# Mutating an antibody Fv against a UPF0261 domain protein

The starting design was an antibody Fv directed at a UPF0261 domain-containing protein from Pseudomonadota. None of these binders was made or assayed, so all structures and effects on binding are predictions.

Target sequence: MLAGALDLTTTEVCDLLFDGVLACGPERFDAIAHSQIPYVGSCGALDMVNFGSPATIPVKYADRLFYEHNAQVTLMRTTEQENIEMARWIGEKLNRCEGEVRFLIPEGGFSALDAPGQPFWDEKALQAFIHTLQETVIQTDKRRLVHYPFNINDPQFAQAAVENFKEIAKSPSH

Starting Fv: VH: DVQLKQSGPGLVQPSQSLSITCTVSGFPFSSLAFHWVRQSPGKGLEWLGVIIFLGYTEYNAAFISRLTISKDNSKSQVFFKMNSLQANDTGIYYCGRLFDSPYKAYWGQGTSVTVSS VL: DIQMTQTTSSLSASLGDRVTISCRASQDVGNNVNWYQQKPDGTVKLLIYYASNLASGVPSRFSGSGSGTDYSLTISNLEQEDIATYFCQQNEYSPYTFGGGTKLEIK

Folding the sequences together gives this model.
Amino acid sequence: MLAGALDLTTTEVCDLLFDGVLACGPERFDAIAHSQIPYVGSCGALDMVNFGSPATIPVKYADRLFYEHNAQVTLMRTTEQENIEMARWIGEKLNRCEGEVRFLIPEGGFSALDAPGQPFWDEKALQAFIHTLQETVIQTDKRRLVHYPFNINDPQFAQAAVENFKEIAKSPSH
Amino acid sequence: DVQLKQSGPGLVQPSQSLSITCTVSGFPFSSLAFHWVRQSPGKGLEWLGVIIFLGYTEYNAAFISRLTISKDNSKSQVFFKMNSLQANDTGIYYCGRLFDSPYKAYWGQGTSVTVSS
Amino acid sequence: DIQMTQTTSSLSASLGDRVTISCRASQDVGNNVNWYQQKPDGTVKLLIYYASNLASGVPSRFSGSGSGTDYSLTISNLEQEDIATYFCQQNEYSPYTFGGGTKLEIK
Repeated sequence: MLAGALDLTTTEVCDLLFDGVLACGPERFDAIAHSQIPYVGSCGALDMVNFGSPATIPVKYADRLFYEHNAQVTLMRTTEQENIEMARWIGEKLNRCEGEVRFLIPEGGFSALDAPGQPFWDEKALQAFIHTLQETVIQTDKRRLVHYPFNINDPQFAQAAVENFKEIAKSPSH
Repeated sequence: DVQLKQSGPGLVQPSQSLSITCTVSGFPFSSLAFHWVRQSPGKGLEWLGVIIFLGYTEYNAAFISRLTISKDNSKSQVFFKMNSLQANDTGIYYCGRLFDSPYKAYWGQGTSVTVSS
Repeated sequence: DIQMTQTTSSLSASLGDRVTISCRASQDVGNNVNWYQQKPDGTVKLLIYYASNLASGVPSRFSGSGSGTDYSLTISNLEQEDIATYFCQQNEYSPYTFGGGTKLEIK
């Protein structure tokens, strides 16, 4: 039995929704909802979809913004509209969780590529995700969205994630 | 100011090759995709293919045996070459970006091509 | 190949009118439908992408709608500069395919 989960990088949701190679199943988050264990999650790498080599990218994405991670991994920047869709999907899953849930929002960006001056920085897409998640998630005394001004990779964000986890792991559910 | 300027011959003899150069300005060229589309009186608009970042290509299967799309990042140029032209290849050939994301879509001015019989 | 059908090949309307141009795909294209305007001089511009997104610099009197197989372009408050041929296009499947076009004339 797990004492809790710390799940900061949820890029598999992008890949499920937008044809990436690291797609999770549609049951992502269902174990948290069923077990009701303490959960801290975040938006890590939701700015990108993972593909293999460029030859494997579906033609419908031809005009998109790509970044070559290495010879076998190509990343695609998610759009404003795709961020709305992801936030709805994740928010609806979080609403099914009745245990202690904190979903941490790094307003400084979702990856190292998603920071001011970096190739995937897109403030409109970032704000679309945040706004949609706030509209979708029904916050309660146990289910909370928590905003931080940091990038997901900033040490201050990692510290915040650990502190949130410690707080909810010490407060056993009824 | 984004521009896509096309050059190349307008009159082509049957069985000859067509070469068009699309010169791009105002974009970060090397990271972007560029398409080729033609318009003919009998067939309307036809997508011919695309070159994406890193030089990978996808071709319309109807043209793949005689079409090559390539680019030169240092010159910000996309090249179109189609072999074995016939009269039904007469039309206007465009290079372009087809939709906004993240950069604005633009079509070149078109290259009018006549294949004389 | 996915067939994109614009059943209306030409359309006449008055200045100030609201016009709607329809496009049907031969199968579900997942909202990957774009709309282009071709002026009489041959200039082509994107109007709408992903079924309903207004392209940069396009007047708000243009709008797109639809899903699945049925898509439309609406022009409200028709203006003289809207004389053009309008094409739908799908980019869900290779090869990308275009509708036959709808020529808009002002009475």

H: and L: mark the heavy and light chains, numbered sequentially rather than by an antibody scheme. Residues without a prefix belong to the target.

The Fv sat over a target loop running through V59, K60, A62 and D63. H:H35 and the CDR-H3 backbone hydrogen-bonded to D63, while CDR-L3 covered V59 and formed a salt bridge from L:E92 to K60. CDR-H2 lay across A62, the helix residues P54 and A55, and the strand residues F66, E68 and T74.

## H:F53->D/H:L98->E

This pair was predicted to impair binding severely, and no reliable pose emerged. H:F53 in CDR-H2 had rested on P54, F66 and T74, and the backbone of H:L98 in CDR-H3 had bonded to D63. One new carboxylate would face a largely nonpolar patch and the other an acid, so either could have been responsible.

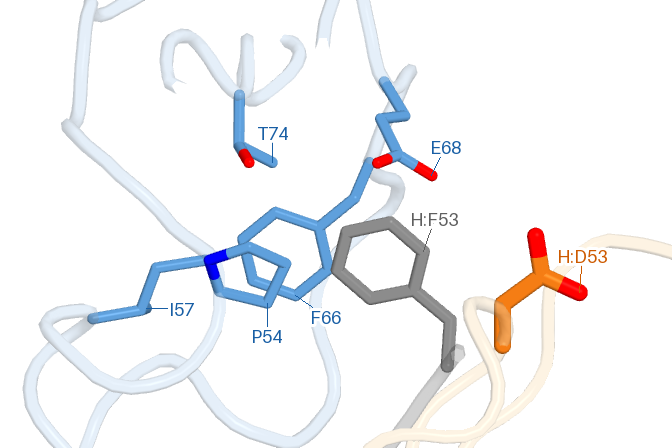
H:F53->D near P54, F66 and T74, with the old side chain gray, the new one orange and target residues blue. The close-ups each come from a single predicted structure, whose polar contacts are dashed; the discussion ignores those that don't recur across predictions.

## H:T57->V/L:Y96->I

The variant was superior by the score and became the parent sequence. In CDR-L3, isoleucine gave up the tyrosine's hydrogen bond to the V59 backbone but still packed on V59. Nearby, L:N91 gained packing and a backbone-to-backbone bond with K60, while H:F53 left P54 and H:P102 loosened from L65. A smaller aliphatic residue may have let CDR-L3 settle closer. H:57 in CDR-H2 made no lasting contact in either form, though an indirect contribution was possible.

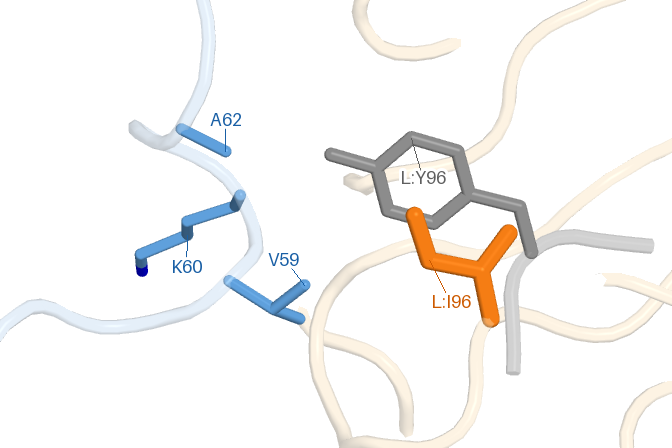
L:Y96->I beside V59, K60 and A62.

## H:H35->K/H:Y56->M/H:L98->R/H:D100->Y

These mutations were computed to be strongly unfavorable, leaving no trustworthy pose. In the parent sequence, H:H35 of CDR-H1 and the H:L98 backbone had bonded to D63, H:D100 had grazed it, and H:Y56 had covered P54 and A55. Positive charge might seem a good match for D63, but lysine and arginine may have been too long for the space around it.

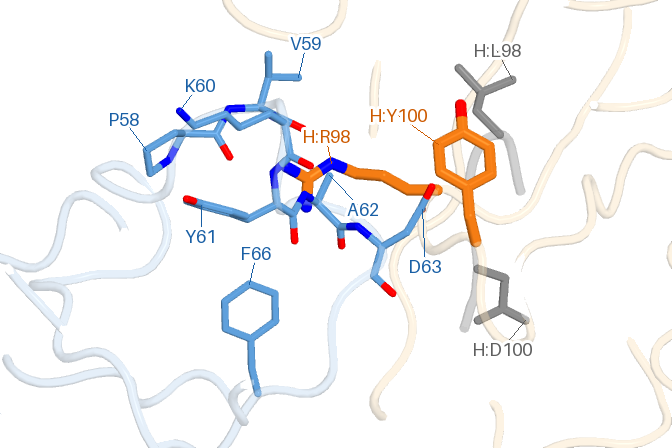
H:D100->Y and H:L98->R, overlaid on the parent pose near K60, A62 and D63.

## H:I52->W/H:F53->W/H:F99->H/L:I96->K

The result was far inferior by the score. The CDR-H2 tryptophans touched more of the target, adding I57 and F66 at H:52 and P54 at H:53, and L:K96 bonded to the V59 backbone. However, the pose shifted, H:99 lost its backbone bond to D63, H:V50 left A62, and L:N91 let go of K60. The added bulk or the lysine's charge may have displaced the Fv.

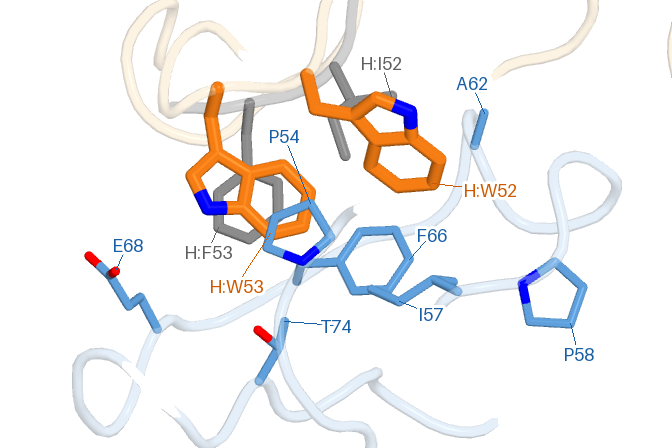
H:F53->W and H:I52->W among P54, I57, A62, F66 and T74.

## H:Y103->S/L:Y93->M

This change was predicted to be neutral. H:Y103 in CDR-H3 had only brushed T79, and serine made no stable contact. L:93 in CDR-L3 skimmed V59 as either residue. Both positions appeared peripheral.

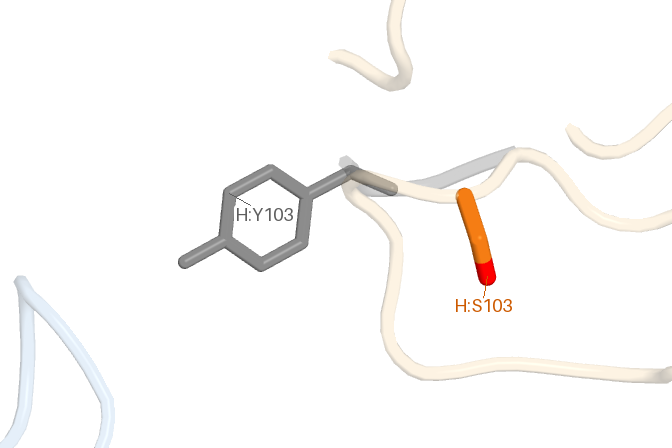
H:Y103->S, with the old binder overlaid on the new pose and no target residue close enough to draw.

## H:Y56->S/H:R97->T

The score was essentially unchanged. H:S56 stayed on P54 and replaced packing on A55 with a bond to its backbone. In CDR-H3, threonine dropped the arginine's packing and hydrogen bond with D63. The backbone bonds from H:L98 and H:F99 to D63 and from L:N91 to K60 also went, although H:L98 now packed on D63. The new contacts may have offset these losses.

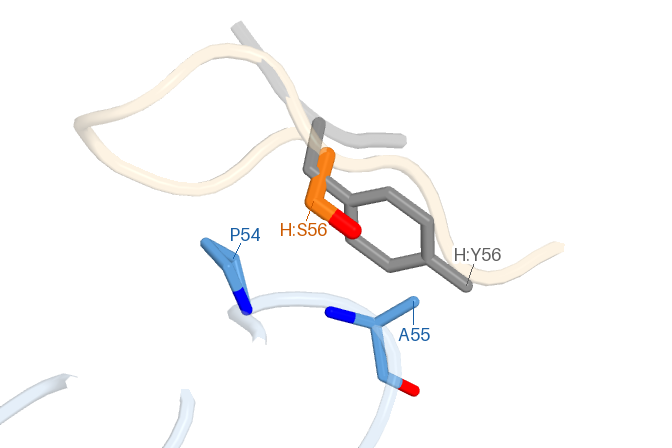
H:Y56->S next to P54 and A55.

## H:Y103->W/L:N91->S

Neither a gain nor a loss in binding was predicted. Tryptophan at H:103 found no steady partner. L:S91 still packed on K60 without the backbone bond, and H:P102 picked up R64. That bond therefore seemed dispensable here.

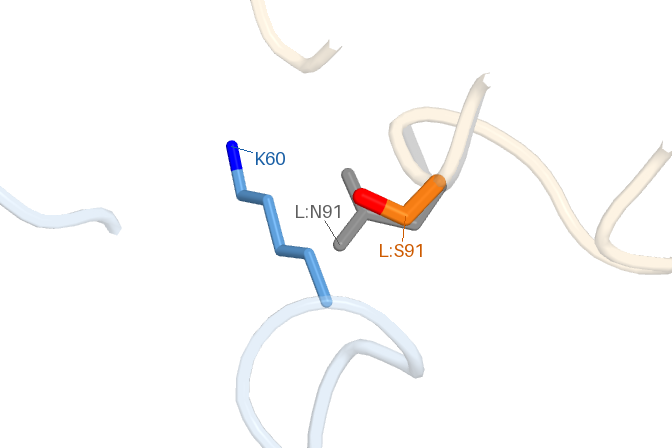
L:N91->S beside K60.

## H:R97->F/L:N91->D

This pair was also computed to be neutral. L:D91 reproduced the asparagine's contacts with K60 and added no salt bridge. H:F97 lost contact with D63, and the CDR-H3 backbone bonds again gave way to packing by H:L98. Arginine at H:97 thus appeared replaceable.

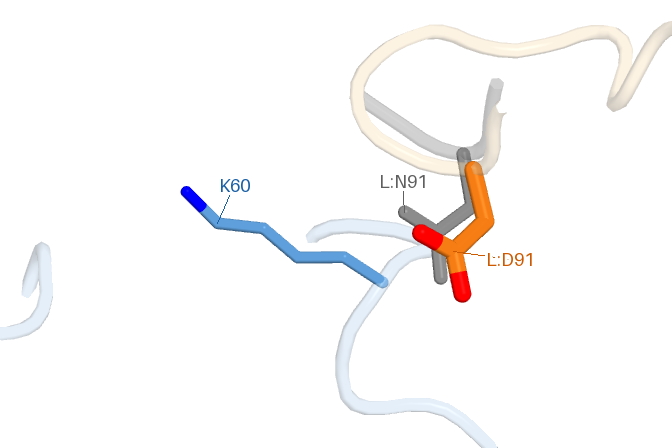
L:N91->D beside K60.

## H:L54->I/H:Y56->R/H:F99->V/L:Y93->R

The combination was predicted to be deleterious. In CDR-H2, H:I54 kept P54 but lost E68, and H:R56 kept A55 but lost P54. H:V99 preserved the backbone bond to D63, and L:R93 remained at the fringe of V59. Thinner CDR-H2 packing was the most visible explanation.

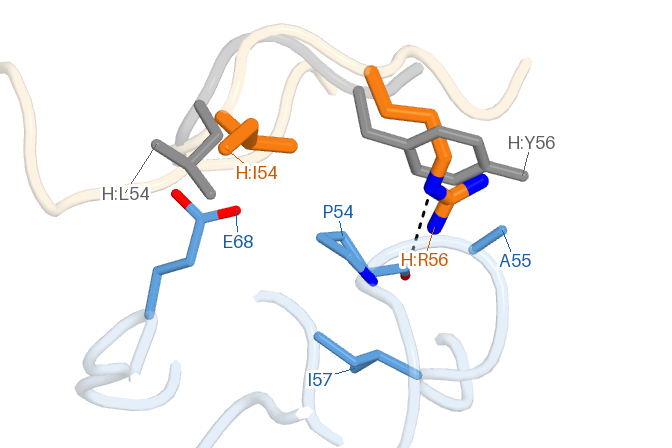
H:Y56->R and H:L54->I near P54, A55 and E68.

## H:F53->L/H:Y56->W/H:R97->N/H:F99->E

This set was predicted to improve binding, and it was carried forward as the parent sequence. H:L53 traded T74 for L65 while keeping F66. H:I52, which left P54, and H:L54 both joined it on F66, and H:W56 covered P54 and A55. H:N97 made only slight contact with D63, but H:A33 and H:E99 now packed on it, and the H:99 backbone bond survived despite the like charge. A closer nonpolar fit around F66 plausibly helped, though no single mutation could be credited.

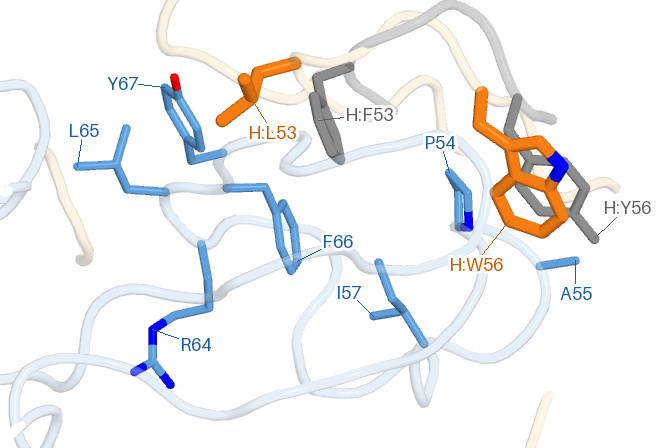
H:F53->L and H:Y56->W against P54, A55, L65 and F66.

## H:V50->Y/H:P102->R/L:N91->D/L:Y93->M

A large loss of binding was predicted. H:Y50 in CDR-H2 reached beyond A62 to V59, and framework residue H:W47 lost its hold there. H:R102 in CDR-H3 packed on L65, which proline had only grazed, while the H:L98 bond and H:E99 packing at D63 disappeared. Both light-chain mutations kept their contacts and had appeared in neutral variants, so crowding by the heavy-chain pair was the likelier cause.

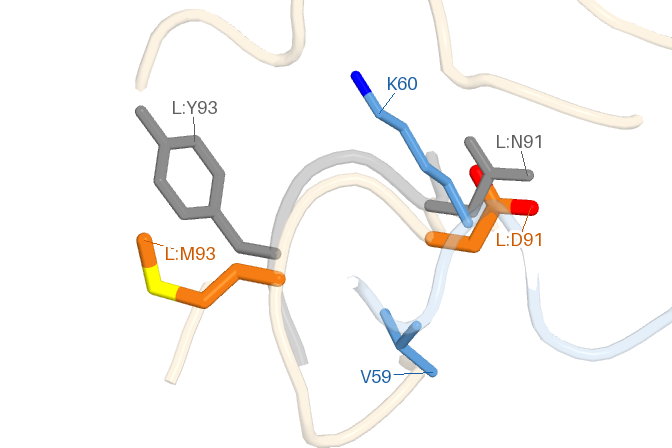
L:N91->D and L:Y93->M near V59 and K60.

## H:I52->L/H:L54->R/H:S101->T/L:N32->S

The variant was inferior by the score. H:R54 gained a salt bridge with E68, but both it and H:L52 lost F66. H:L53 also left L65, and H:A33 left D63. H:101 in CDR-H3 and L:32 in CDR-L1 stayed marginal. The salt bridge apparently did not make up for the lost nonpolar packing.

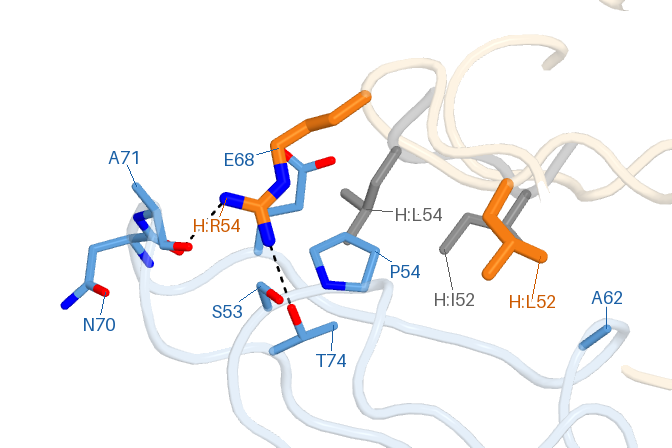
H:L54->R and H:I52->L near A62 and E68, with the old binder overlaid on the new pose.

## H:L53->F/H:L98->D

These mutations were computed to be highly unfavorable. The restored phenylalanine touched F66 but not L65, and H:I52 slipped off F66. H:D98 put a negative charge close to D63 where leucine had made a backbone bond, and H:E99 lost its bond and packing there too. Repulsion probably contributed, and a new salt bridge from H:D100 to R64 did not rescue the design.

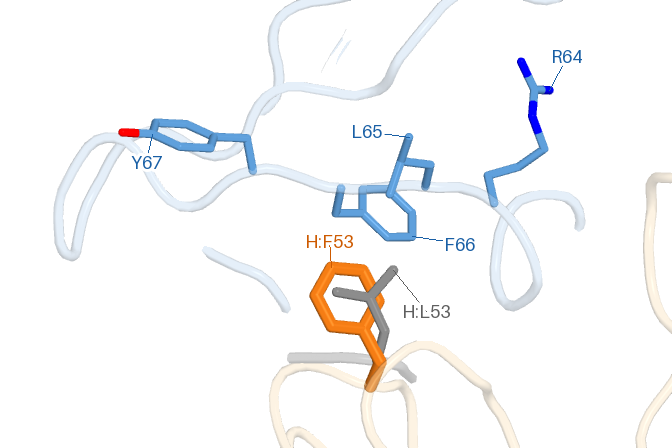
H:L53->F beside L65 and F66.

## H:L54->A/H:L98->Q/H:S101->Y/L:I96->R

Predicted binding was greatly impaired. L:R96 bonded to the V59 backbone and formed a salt bridge with D63, and H:Y101 bonded to K124, but the pose moved. H:A54 lost F66 and scarcely reached E68, H:Q98 lost the bond to D63, and H:L53 slid from L65 toward P54 and E68. As with lysine earlier, a cation at L:96 made new polar contacts while the surrounding fit deteriorated.

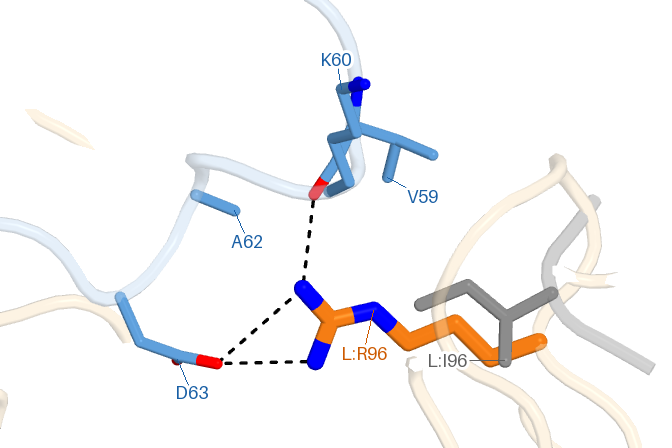
L:I96->R near V59, A62 and D63.

## H:A33->R/H:L54->G/L:E92->V/L:S94->G

This variant was predicted to be severely deleterious and could not be placed with confidence. The glycines removed side chains that had packed on F66 and E68 (H:54) and V59 (L:94), and L:V92 could not form the K60 salt bridge. In CDR-H1, arginine may not have fitted where alanine had sat against D63.

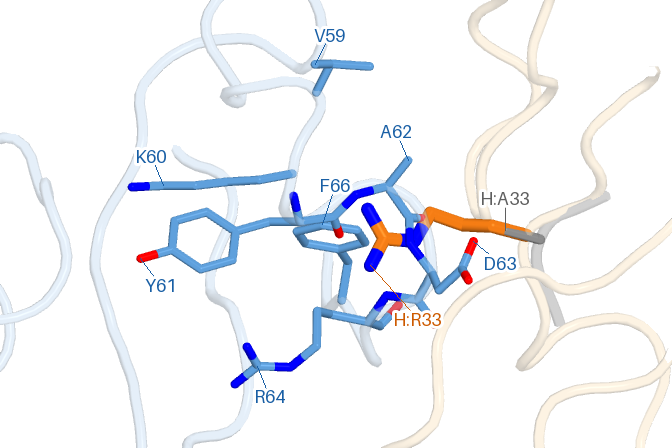
H:A33->R, overlaid on the parent pose near A62, D63 and R64.

## H:L53->G/H:N97->R/L:N91->S/L:I96->V

The score placed this variant below the parent sequence. Glycine gave up L65 and F66, and the returning H:R97 only grazed D63, which lost its backbone bonds from H:L98 and H:E99. L:V96 still packed on V59, but L:S91 retained just a light touch on K60. Several parts of the interface seemed to loosen together.

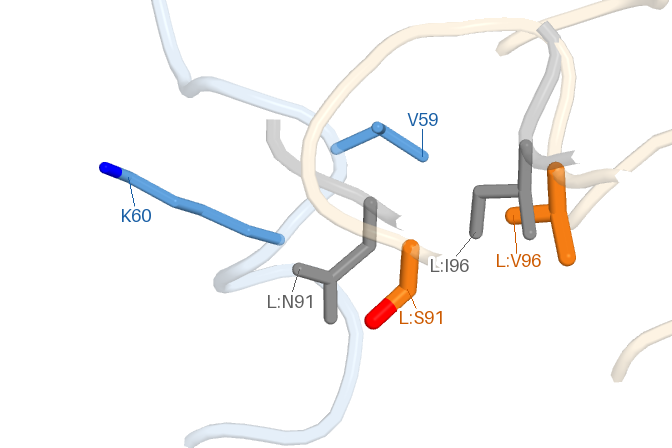
L:N91->S and L:I96->V near V59 and K60.

## H:I52->A/L:I96->P

The pair was computed to be unfavorable. H:A52 lost F66 and hardly reached A62, while L:P96 kept V59. H:W56 moved from A55 onto I57 and F66, perhaps filling the gap, and L:N91 gained a bond to the K60 backbone. Even so, H:L53 left L65 and H:A33 left D63, suggesting that H:I52 had helped position its neighbors.

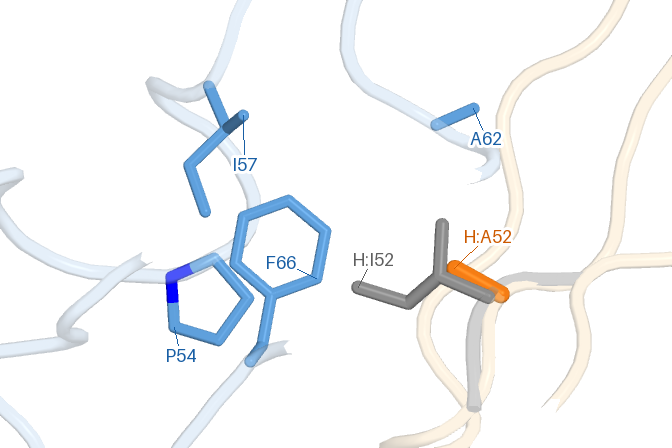
H:I52->A near P54, A62 and F66.

## The resulting design

The best design combined H:T57->V/L:Y96->I with H:F53->L/H:Y56->W/H:R97->N/H:F99->E. It was far superior to the start by the score, with moderate confidence in its predicted interface.

Final Fv: VH: DVQLKQSGPGLVQPSQSLSITCTVSGFPFSSLAFHWVRQSPGKGLEWLGVIILLGWVEYNAAFISRLTISKDNSKSQVFFKMNSLQANDTGIYYCGNLEDSPYKAYWGQGTSVTVSS VL: DIQMTQTTSSLSASLGDRVTISCRASQDVGNNVNWYQQKPDGTVKLLIYYASNLASGVPSRFSGSGSGTDYSLTISNLEQEDIATYFCQQNEYSPITFGGGTKLEIK

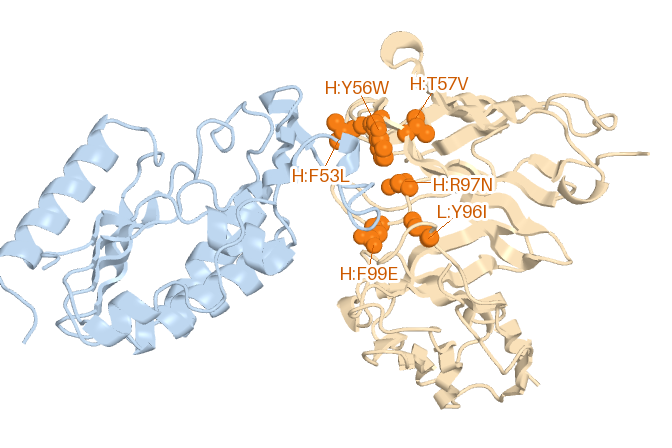
The final complex, with the target pale blue, the binder pale orange and side chains differing from the start as orange spheres.

## What this target wants from a binder

The predictions favored medium-sized aliphatic side chains over A62, L65 and F66, supplied by H:V50, H:I52, H:L53 and H:L54. H:W56 covered P54 and A55, although serine was tolerated there in one variant. V59 was best served by L:I96 alongside H:W47, H:E58 and L:S94, and K60 by L:N91 and an acid at L:92.

At D63, the favored arrangement was a small H:A33, a hydrogen bond from H:H35, and backbone bonds from H:L98 and H:E99. H:97, H:103, L:91 and L:93 showed room for substitution.

The predictions argued against polar or charged replacements for H:L98, long cations at H:33, H:35 or L:96, extra bulk at H:50 or H:52, and truncation at H:52 to H:54. These mutations always came in combinations, so each warning remains an inference. Overall, the models preferred close packing around V59 and F66 to new salt bridges gained at its expense.